The chemical problem at this site was to cover a mostly helical surface where exposed leucine, phenylalanine and alanine side chains lie among charged ones. The target was a DUF982 domain-containing protein, possibly a single domain of it, and the binder was a nanobody.

Target sequence: MMKRDPFDPKDLILESYRIEGITEGECRSIFLDWALSLPDSEDTQGAVAKLLGLYAAENPDHPMTKVLSEAQQAAARPKRRGGWRSRPRDLQ

Starting nanobody: QLQLVESGGGLVQAGGSLRLSCTASGSTYYIGWFRQGPGKEREFVAVILIRYGFTYYVDSVKGRFTISRDNAKNTLYLQMNSLKSEDTAVYYCAAVALDDGYRGYWGKGTRVTVSS

A model of the two together, with the target as the first chain:
Amino acid sequence: MMKRDPFDPKDLILESYRIEGITEGECRSIFLDWALSLPDSEDTQGAVAKLLGLYAAENPDHPMTKVLSEAQQAAARPKRRGGWRSRPRDLQ
Amino acid sequence: QLQLVESGGGLVQAGGSLRLSCTASGSTYYIGWFRQGPGKEREFVAVILIRYGFTYYVDSVKGRFTISRDNAKNTLYLQMNSLKSEDTAVYYCAAVALDDGYRGYWGKGTRVTVSS
């Protein structure tokens, strides 16, 4: 079995770049599956950055590059206290 | 650590409906449903990307299943209509946690049986 990087243990992201005609929705379902496949020892945010480093330059318009870029951008925002907790309650 | 608790599974006749619920203990980036039928590998069913409201479904359930979320209760729903025998499976809630470095989490599953 070919051993791949620990940040893509089932080659899910790799294979998404090899599937001709893959859609953005398919890439989002693969992203969820990929995140669920990572062992607890892996830093998922760091893995997103590494995957972009591997694939984005040669695949700038690929739907998985868009999905990964969105995840990286979302991680860069300051942490919220939780969506429901960060908004005023109806007591406002 | 994110906790996911599913409910709503059961026995239903073909053509019937069920609604599954999944309550999350924390913030999620992606949250959705997978299922595993008898003797089959676990497969994707549907996902919602909370921040943008994007939804996506596997083709076999499109038009029959609707995913939705109550953000105030941090609860995900899967409305399953026009159920078929091939929809028989254990349905798992799964999520990517926003506050835990996008770590993935699974629920324990809820069983759906569609009788012919």
């Amino acid at each position: 079995m070919m051993k791949r990087d620990p940040f893509d243990p089932k080659d899910l992201i790799l294979e998404s770049y090899r599937i001709e005609g893959i859609t953005e929705g398919e890439c989002r379902s693969i992203f969820l599956d990929w995140a669920l496949s990572l062992p607890d020892s892996e830093d998922t945010q760091g893995a997103v950055a590494k995957l972009l480093g591997l694939y984005a330059a040669e695949n700038p318009d690929h739907p998985m590059t868009k999905v990964l870029s969105e995840a990286q951008q979302a991680a860069a925002r300051p942490k919220r206290r939780g969506g429901w907790r960060s908004r005023p309650r109806d007591l406002q | 650590q994110l906790q996911l608790v599913e409910s709503g599974g059961g026995l239903v006749q073909a053509g019937g409906s069920l609604r599954l619920s999944c309550t999350a203990s924390g913030s999620t980036y992606y949250i959705g449903w997978f299922r595993q039928g008898p003797g089959k590998e676990r497969e994707f069913v549907a996902v919602i990307l909370i921040r943008y409201g994007f939804t996506y479904y596997v083709d076999s359930v499109k038009g029959r299943f609707t995913i939705s979320r109550d953000n105030a209760k941090n609860t995900l729903y899967l409305q399953m209509n026009s159920l078929k025998s091939e929809d028989t499976a254990v349905y798992y809630c799964a999520a990517v946690a926003l506050d835990d470095g996008y770590r993935g989490y699974w629920g324990k599953g809820t069983r759906v049986t569609v009788s012919s």

Every structure and outcome here reflects a computed view of the interface, not a laboratory measurement. Numbering runs sequentially along each chain rather than by an antibody scheme. Each variant was made from, and compared with, the best design so far.

Y102L replaced a binder tyrosine that lay against target Thr44, Ala71, Ala74 and Ala75 and hydrogen-bonded to the backbone of Ala71 and Ala75. The complex was predicted to form far more readily, and the edit was kept. Leucine still met Thr44, Ala71 and Ala75, while binder Leu98 picked up Ala74. A compact aliphatic group probably suited this alanine-rich patch enough to outweigh the lost hydrogen bonds.

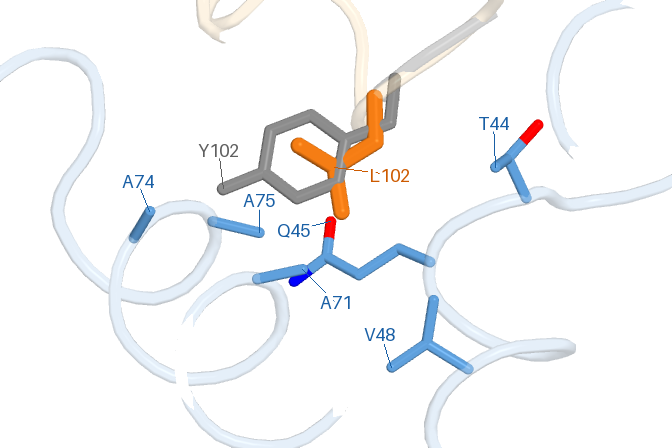
Y102L beside target Thr44, Ala71, Ala74 and Ala75, with the old side chain gray, the new one orange and target residues blue. These views use one predicted model apiece and draw its polar contacts as dashes; a bond that most other predictions lack is treated as absent in the text.

R103K changed an arginine that formed a salt bridge with target Asp40 and hydrogen-bonded to its backbone. Predicted binding was little different, and arginine stayed. Lysine only grazed target Asp40 and Thr44, suggesting that those bonds contributed little.

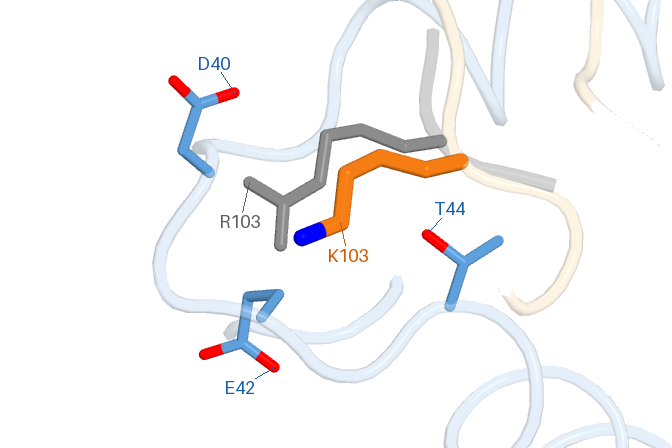
R103K near target Asp40, Glu42 and Thr44.

Y30Q and R51Q came together. Binder Tyr30 hydrogen-bonded to target Arg28 and covered Arg28, Phe31 and Leu32, while binder Arg51 rested on target Ala74. The pair was computed to lower affinity and was dropped. Gln30 bonded to the Arg28 backbone without the ring's packing, and Gln51 brushed target Arg81. Losing the ring was a plausible cause, though neither edit was isolated.

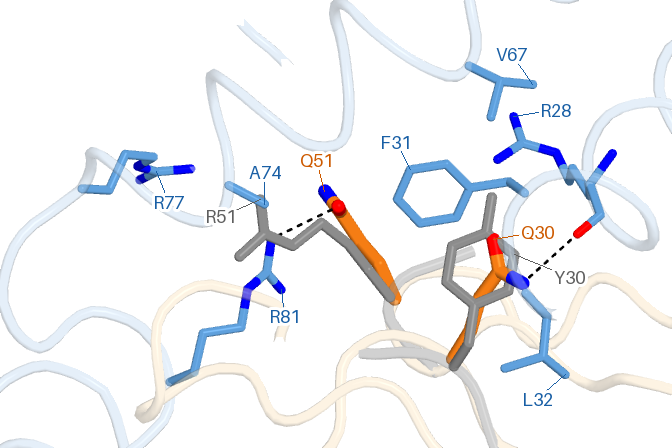
Y30Q and R51Q with target Arg28, Phe31, Leu32, Ala74 and Arg81.

Y105S removed a ring that only skimmed target Leu36. Modelled binding stayed about level, and the edit was not kept. Serine was equally peripheral, so the position seemed to matter little.

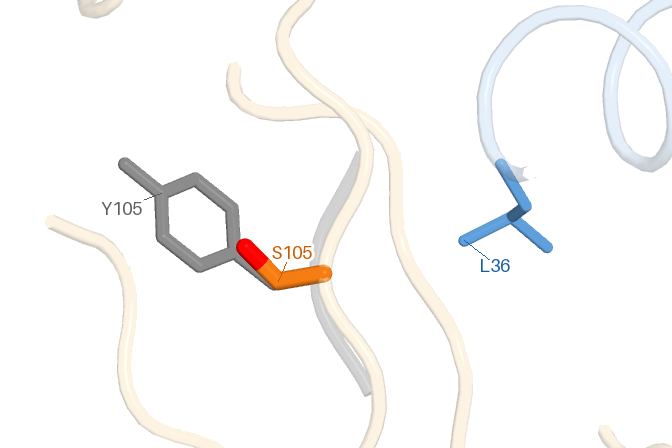
Y105S beside target Leu36.

I50V and R51S altered an isoleucine with no lasting target contact and the arginine on target Ala74. The complex was expected to form more readily, and both edits were carried forward. Neither new residue engaged the target steadily, and binder Tyr30, Leu49 and Tyr52 lost packing against target Leu32, Arg28 and Glu70, respectively. The contacts did not explain the gain.

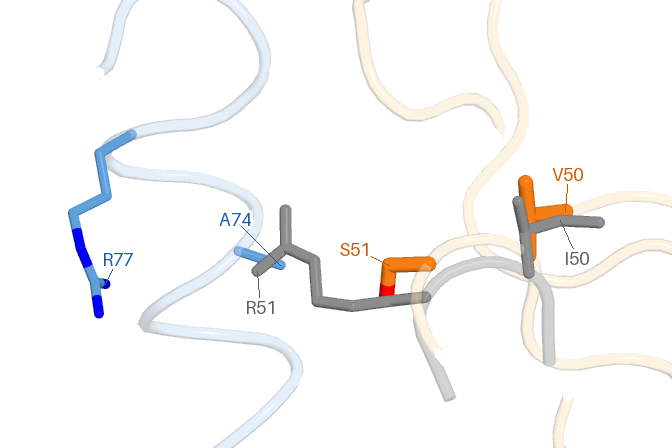
I50V and R51S with target Ala74 and Arg77.

Y56R and L98P replaced a tyrosine lying across target Gly25, Glu26 and Ser29 and the leucine on target Ala74. They made predicted binding much weaker and were discarded. Arg56 still reached Gly25 and Glu26 and hydrogen-bonded to Ser29, but Pro98 hardly met the helix. Either the missing ring or proline's constraint on the loop could have been responsible.

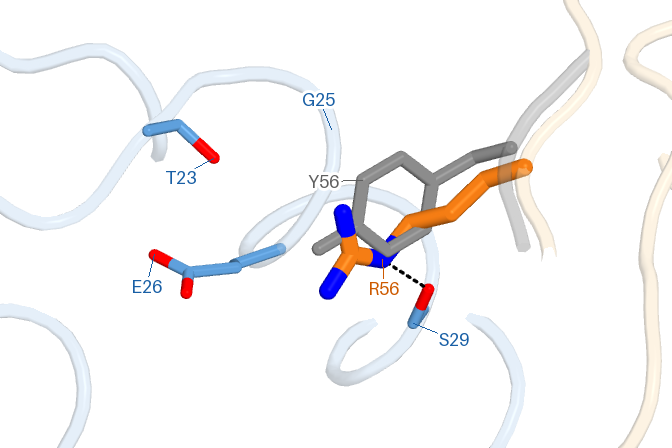
Y56R against target Gly25, Glu26 and Ser29.

G101N and L102F changed a glycine that shared a backbone hydrogen bond with target Gln45 and the leucine on target Thr44, Ala71 and Ala75. The variant was predicted to lower affinity and was set aside. Asn101 bonded to target Asp43 and Gln45, and binder Asp99 gained a salt bridge to target Lys79, but the backbone pairing disappeared. Phe102 reached target Ala74 as binder Leu98 lost it, perhaps repeating a drawback of the original tyrosine.

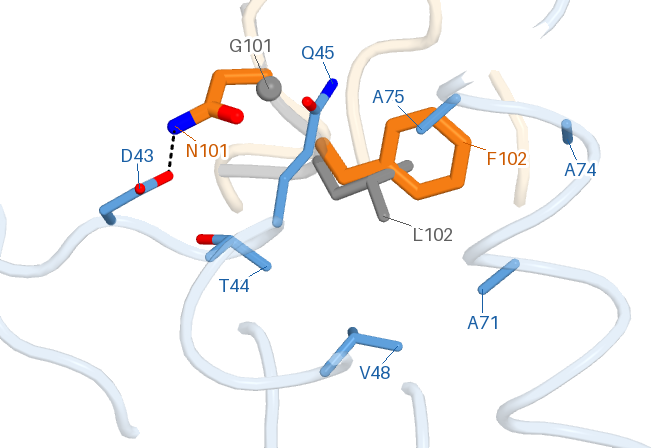
G101N and L102F among target Asp43, Thr44, Gln45, Ala71 and Ala74.

V96K replaced a valine in light contact with target Phe31, Leu32 and Ala35. Computed binding fell sharply, so valine stayed. No reliable bound arrangement emerged, possibly because a long, charged side chain could not be buried against that nonpolar patch.

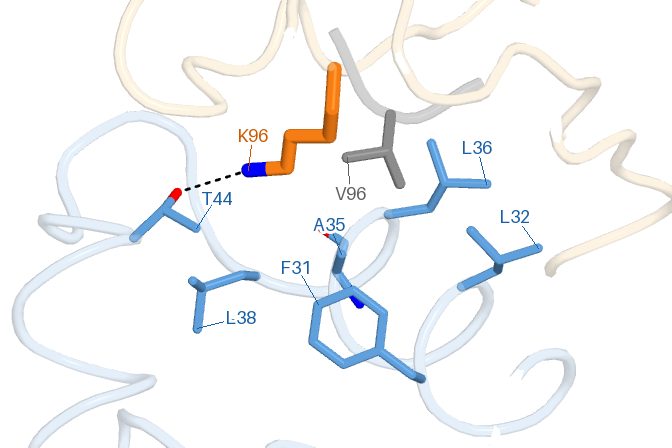
V96K with target Phe31, Leu32, Ala35 and Leu36.

Y56R, now alone, again removed the ring over target Gly25, Glu26 and Ser29. The complex was predicted to form far less readily, and the edit was dropped. Arginine touched Glu26 and hydrogen-bonded to Ser29 but no longer covered Gly25. This edit thus sufficed for a large loss without L98P, probably because a flat ring fits the helix surface that glycine leaves open.

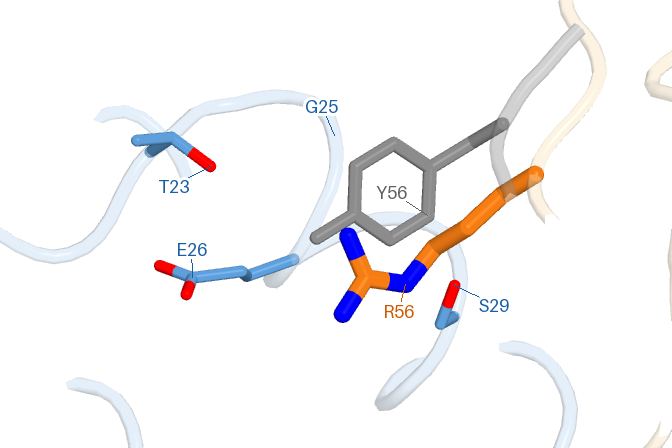
Y56R near target Thr23, Gly25, Glu26 and Ser29.

S27D and A94L changed a serine without a steady target partner and an alanine against target Leu36. They made modelled binding much weaker, and neither was kept. Asp27 stayed unengaged, while Leu94 reached target Leu32 and Leu36. Binder Phe34 and Phe54 lost their hold on target Leu36 and Arg28, respectively, which suggested crowding by the leucine, although the added charge could also have contributed.

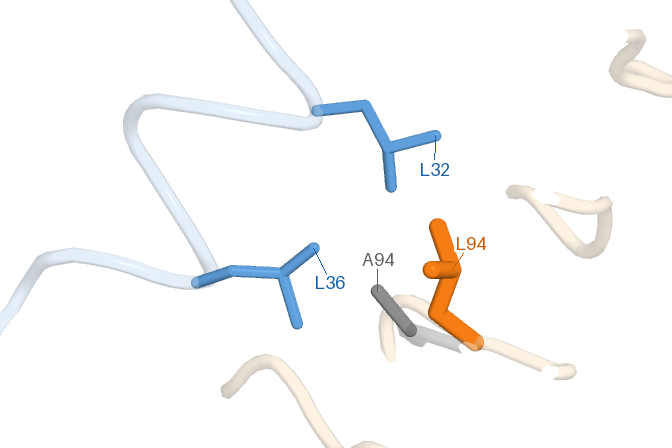
A94L beside target Leu32 and Leu36.

L102F and R103N replaced the leucine on target Thr44, Ala71 and Ala75 and the arginine bonded to the backbone of target Asp40. The pair was computed to lower affinity greatly and was discarded. Asn103 bonded to Thr44 instead, and Phe102 again took target Ala74 from binder Leu98. Both changes may have unsettled the loop.

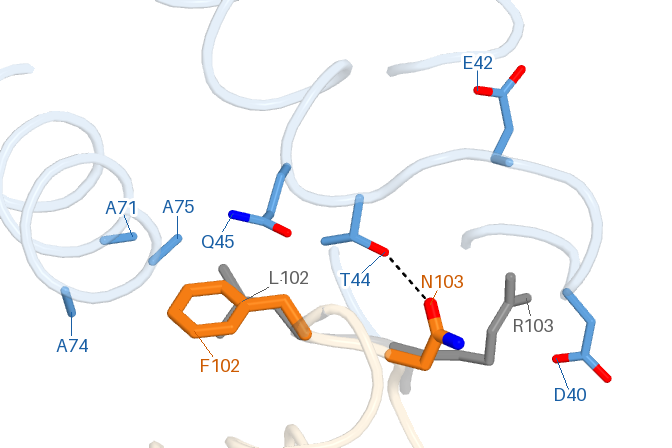
L102F and R103N with target Asp40, Thr44, Ala71, Ala74 and Ala75.

G104Y put a ring where glycine had just grazed target Ala35 and Leu36. Predicted binding went down steeply, and glycine remained. The nanobody could not be placed with confidence, most likely because there was no room for so large a side chain.

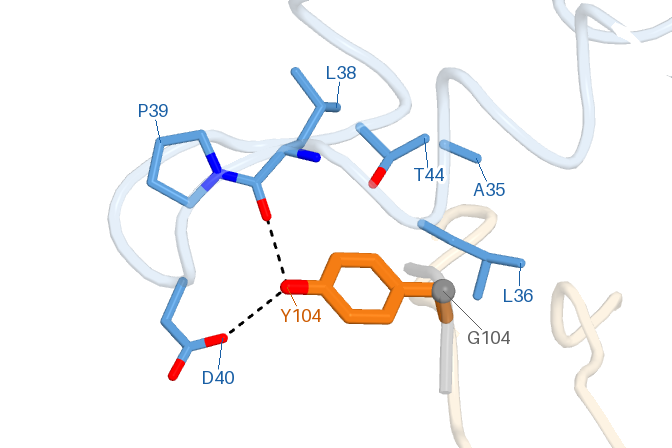
G104Y near target Ala35, Leu36, Leu38 and Pro39.

Y56K exchanged the tyrosine on target Gly25, Glu26 and Ser29 for lysine. The complex was expected to form far less readily, so tyrosine stayed. Lysine kept Gly25 and Glu26 but lost Ser29. As with arginine, a flexible cation apparently could not stand in for the ring, even beside a glutamate.

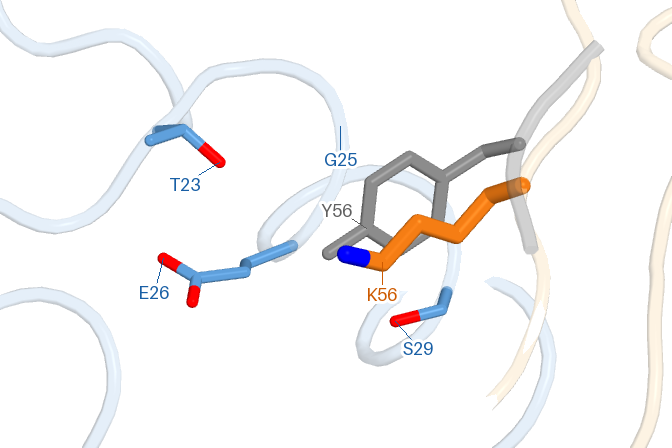
Y56K against target Gly25, Glu26 and Ser29.

Y30D and G101L altered the tyrosine on target Arg28 and Phe31 and the glycine paired with the backbone of target Gln45. They made predicted binding much weaker and were dropped. With no trustworthy bound structure, the contacts could not show which edit mattered more.

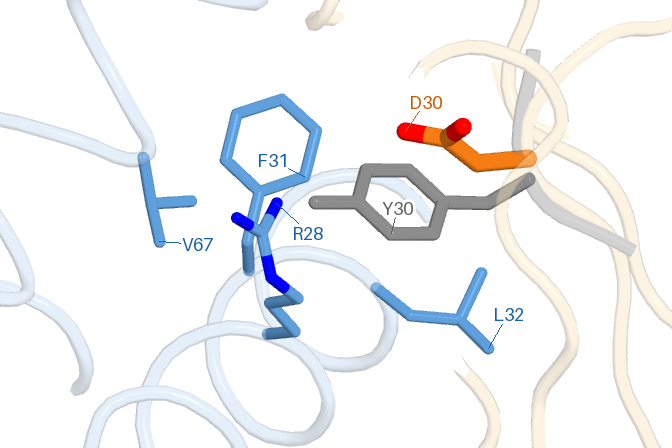
Y30D with target Arg28, Phe31 and Leu32, the variant overlaid on the earlier design's pose.

L49E and L102F replaced a leucine that brushed target Arg28 and Glu70 and the leucine on target Thr44, Ala71 and Ala75. The variant was modelled as affinity-lowering and was not kept. The nanobody shifted, Glu49 only skimmed Arg28, and binder Leu98 again lost target Ala74. Every variant with Phe102 had fared worse, consistent with a poor fit for rings, but each had carried another edit.

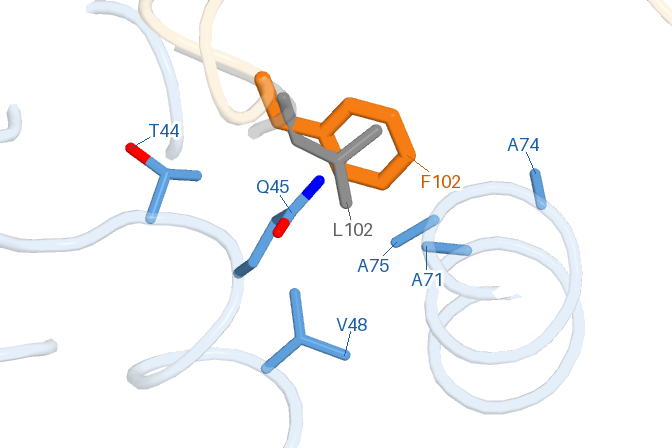
L102F among target Thr44, Gln45, Ala71, Ala74 and Ala75.

Y30D by itself removed the tyrosine that hydrogen-bonded to target Arg28 and lay against Arg28 and Phe31. Computed binding dropped a long way, and tyrosine was retained. Aspartate formed a salt bridge with Arg28, but the ring's packing vanished. Binder Tyr29 also lost its bond to the backbone of target Glu70, and binder Val47 left target Leu32. Charge pairing seemed a poor substitute for aromatic coverage.

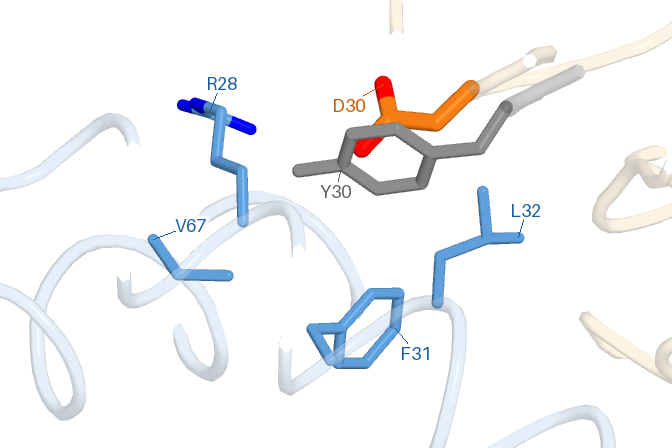
Y30D beside target Arg28, Phe31, Leu32 and Val67.

S27Y and G104Y changed the unengaged serine and the glycine next to target Ala35 and Leu36. The complex was predicted to form far less readily, and the pair was discarded. Again no dependable arrangement appeared. G104Y alone had done the same, so little could be inferred about binder position 27.

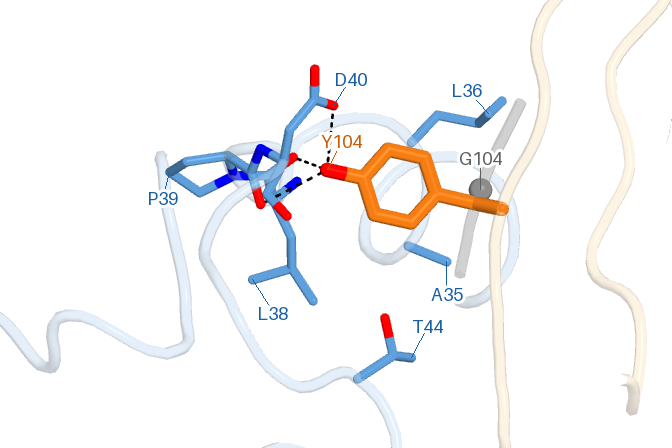
G104Y with target Ala35, Leu36, Asp40 and Thr44.

I31M and Y52D replaced an isoleucine with no steady target contact and a tyrosine that lightly touched target Glu70. They made predicted binding stronger, and both were kept. Neither new residue held on to the target, so the contacts offered no explanation and neither edit could take the credit.

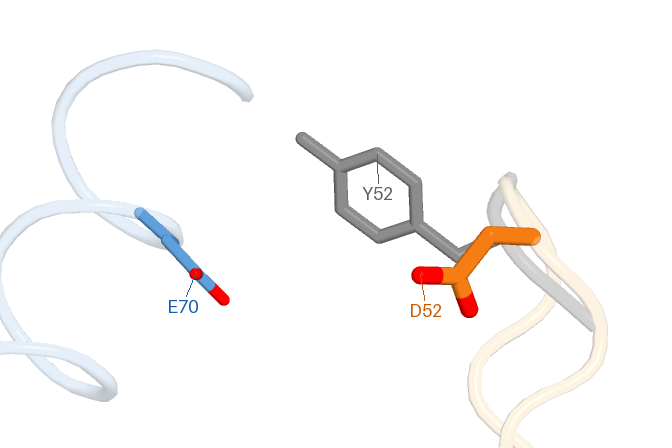
Y52D near target Glu70.

That variant was the best overall, carrying I31M, I50V, R51S, Y52D and Y102L. It was predicted to bind far better than the start, through a confidently modelled interface.

Final nanobody: QLQLVESGGGLVQAGGSLRLSCTASGSTYYMGWFRQGPGKEREFVAVILVSDGFTYYVDSVKGRFTISRDNAKNTLYLQMNSLKSEDTAVYYCAAVALDDGLRGYWGKGTRVTVSS

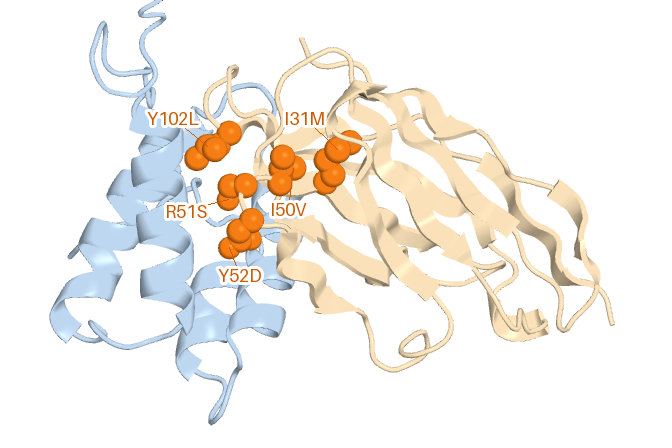
The whole final complex, with the target pale blue, the binder pale orange and side chains that differ from the start as orange spheres.

The predictions favored a binder with tyrosine at 30, over target Arg28 and Phe31, and at 56, across target Gly25, Glu26 and Ser29. At binder position 102 they preferred leucine to tyrosine against target Thr44, Ala71 and Ala75, with binder Leu98 alongside on target Ala74. Binder Phe34, Val47, Ala94 and Trp106 covered the target's Leu32 and Leu36 patch. Binder Tyr29, Phe44 and Phe54 also carried contacts but were never varied.

The favored designs kept binder Val96 and Gly104 and, on evidence from paired edits only, small residues at 94 and 101. Lysine at 103 and serine at 105 were tolerated, and the gains involving 31 and 50 to 52 remained unexplained. The changes to avoid, by these predictions, were bulk at 104, a long charged side chain at 96, and trading the rings at 30 or 56 for charges, even where the target offered an opposite charge nearby.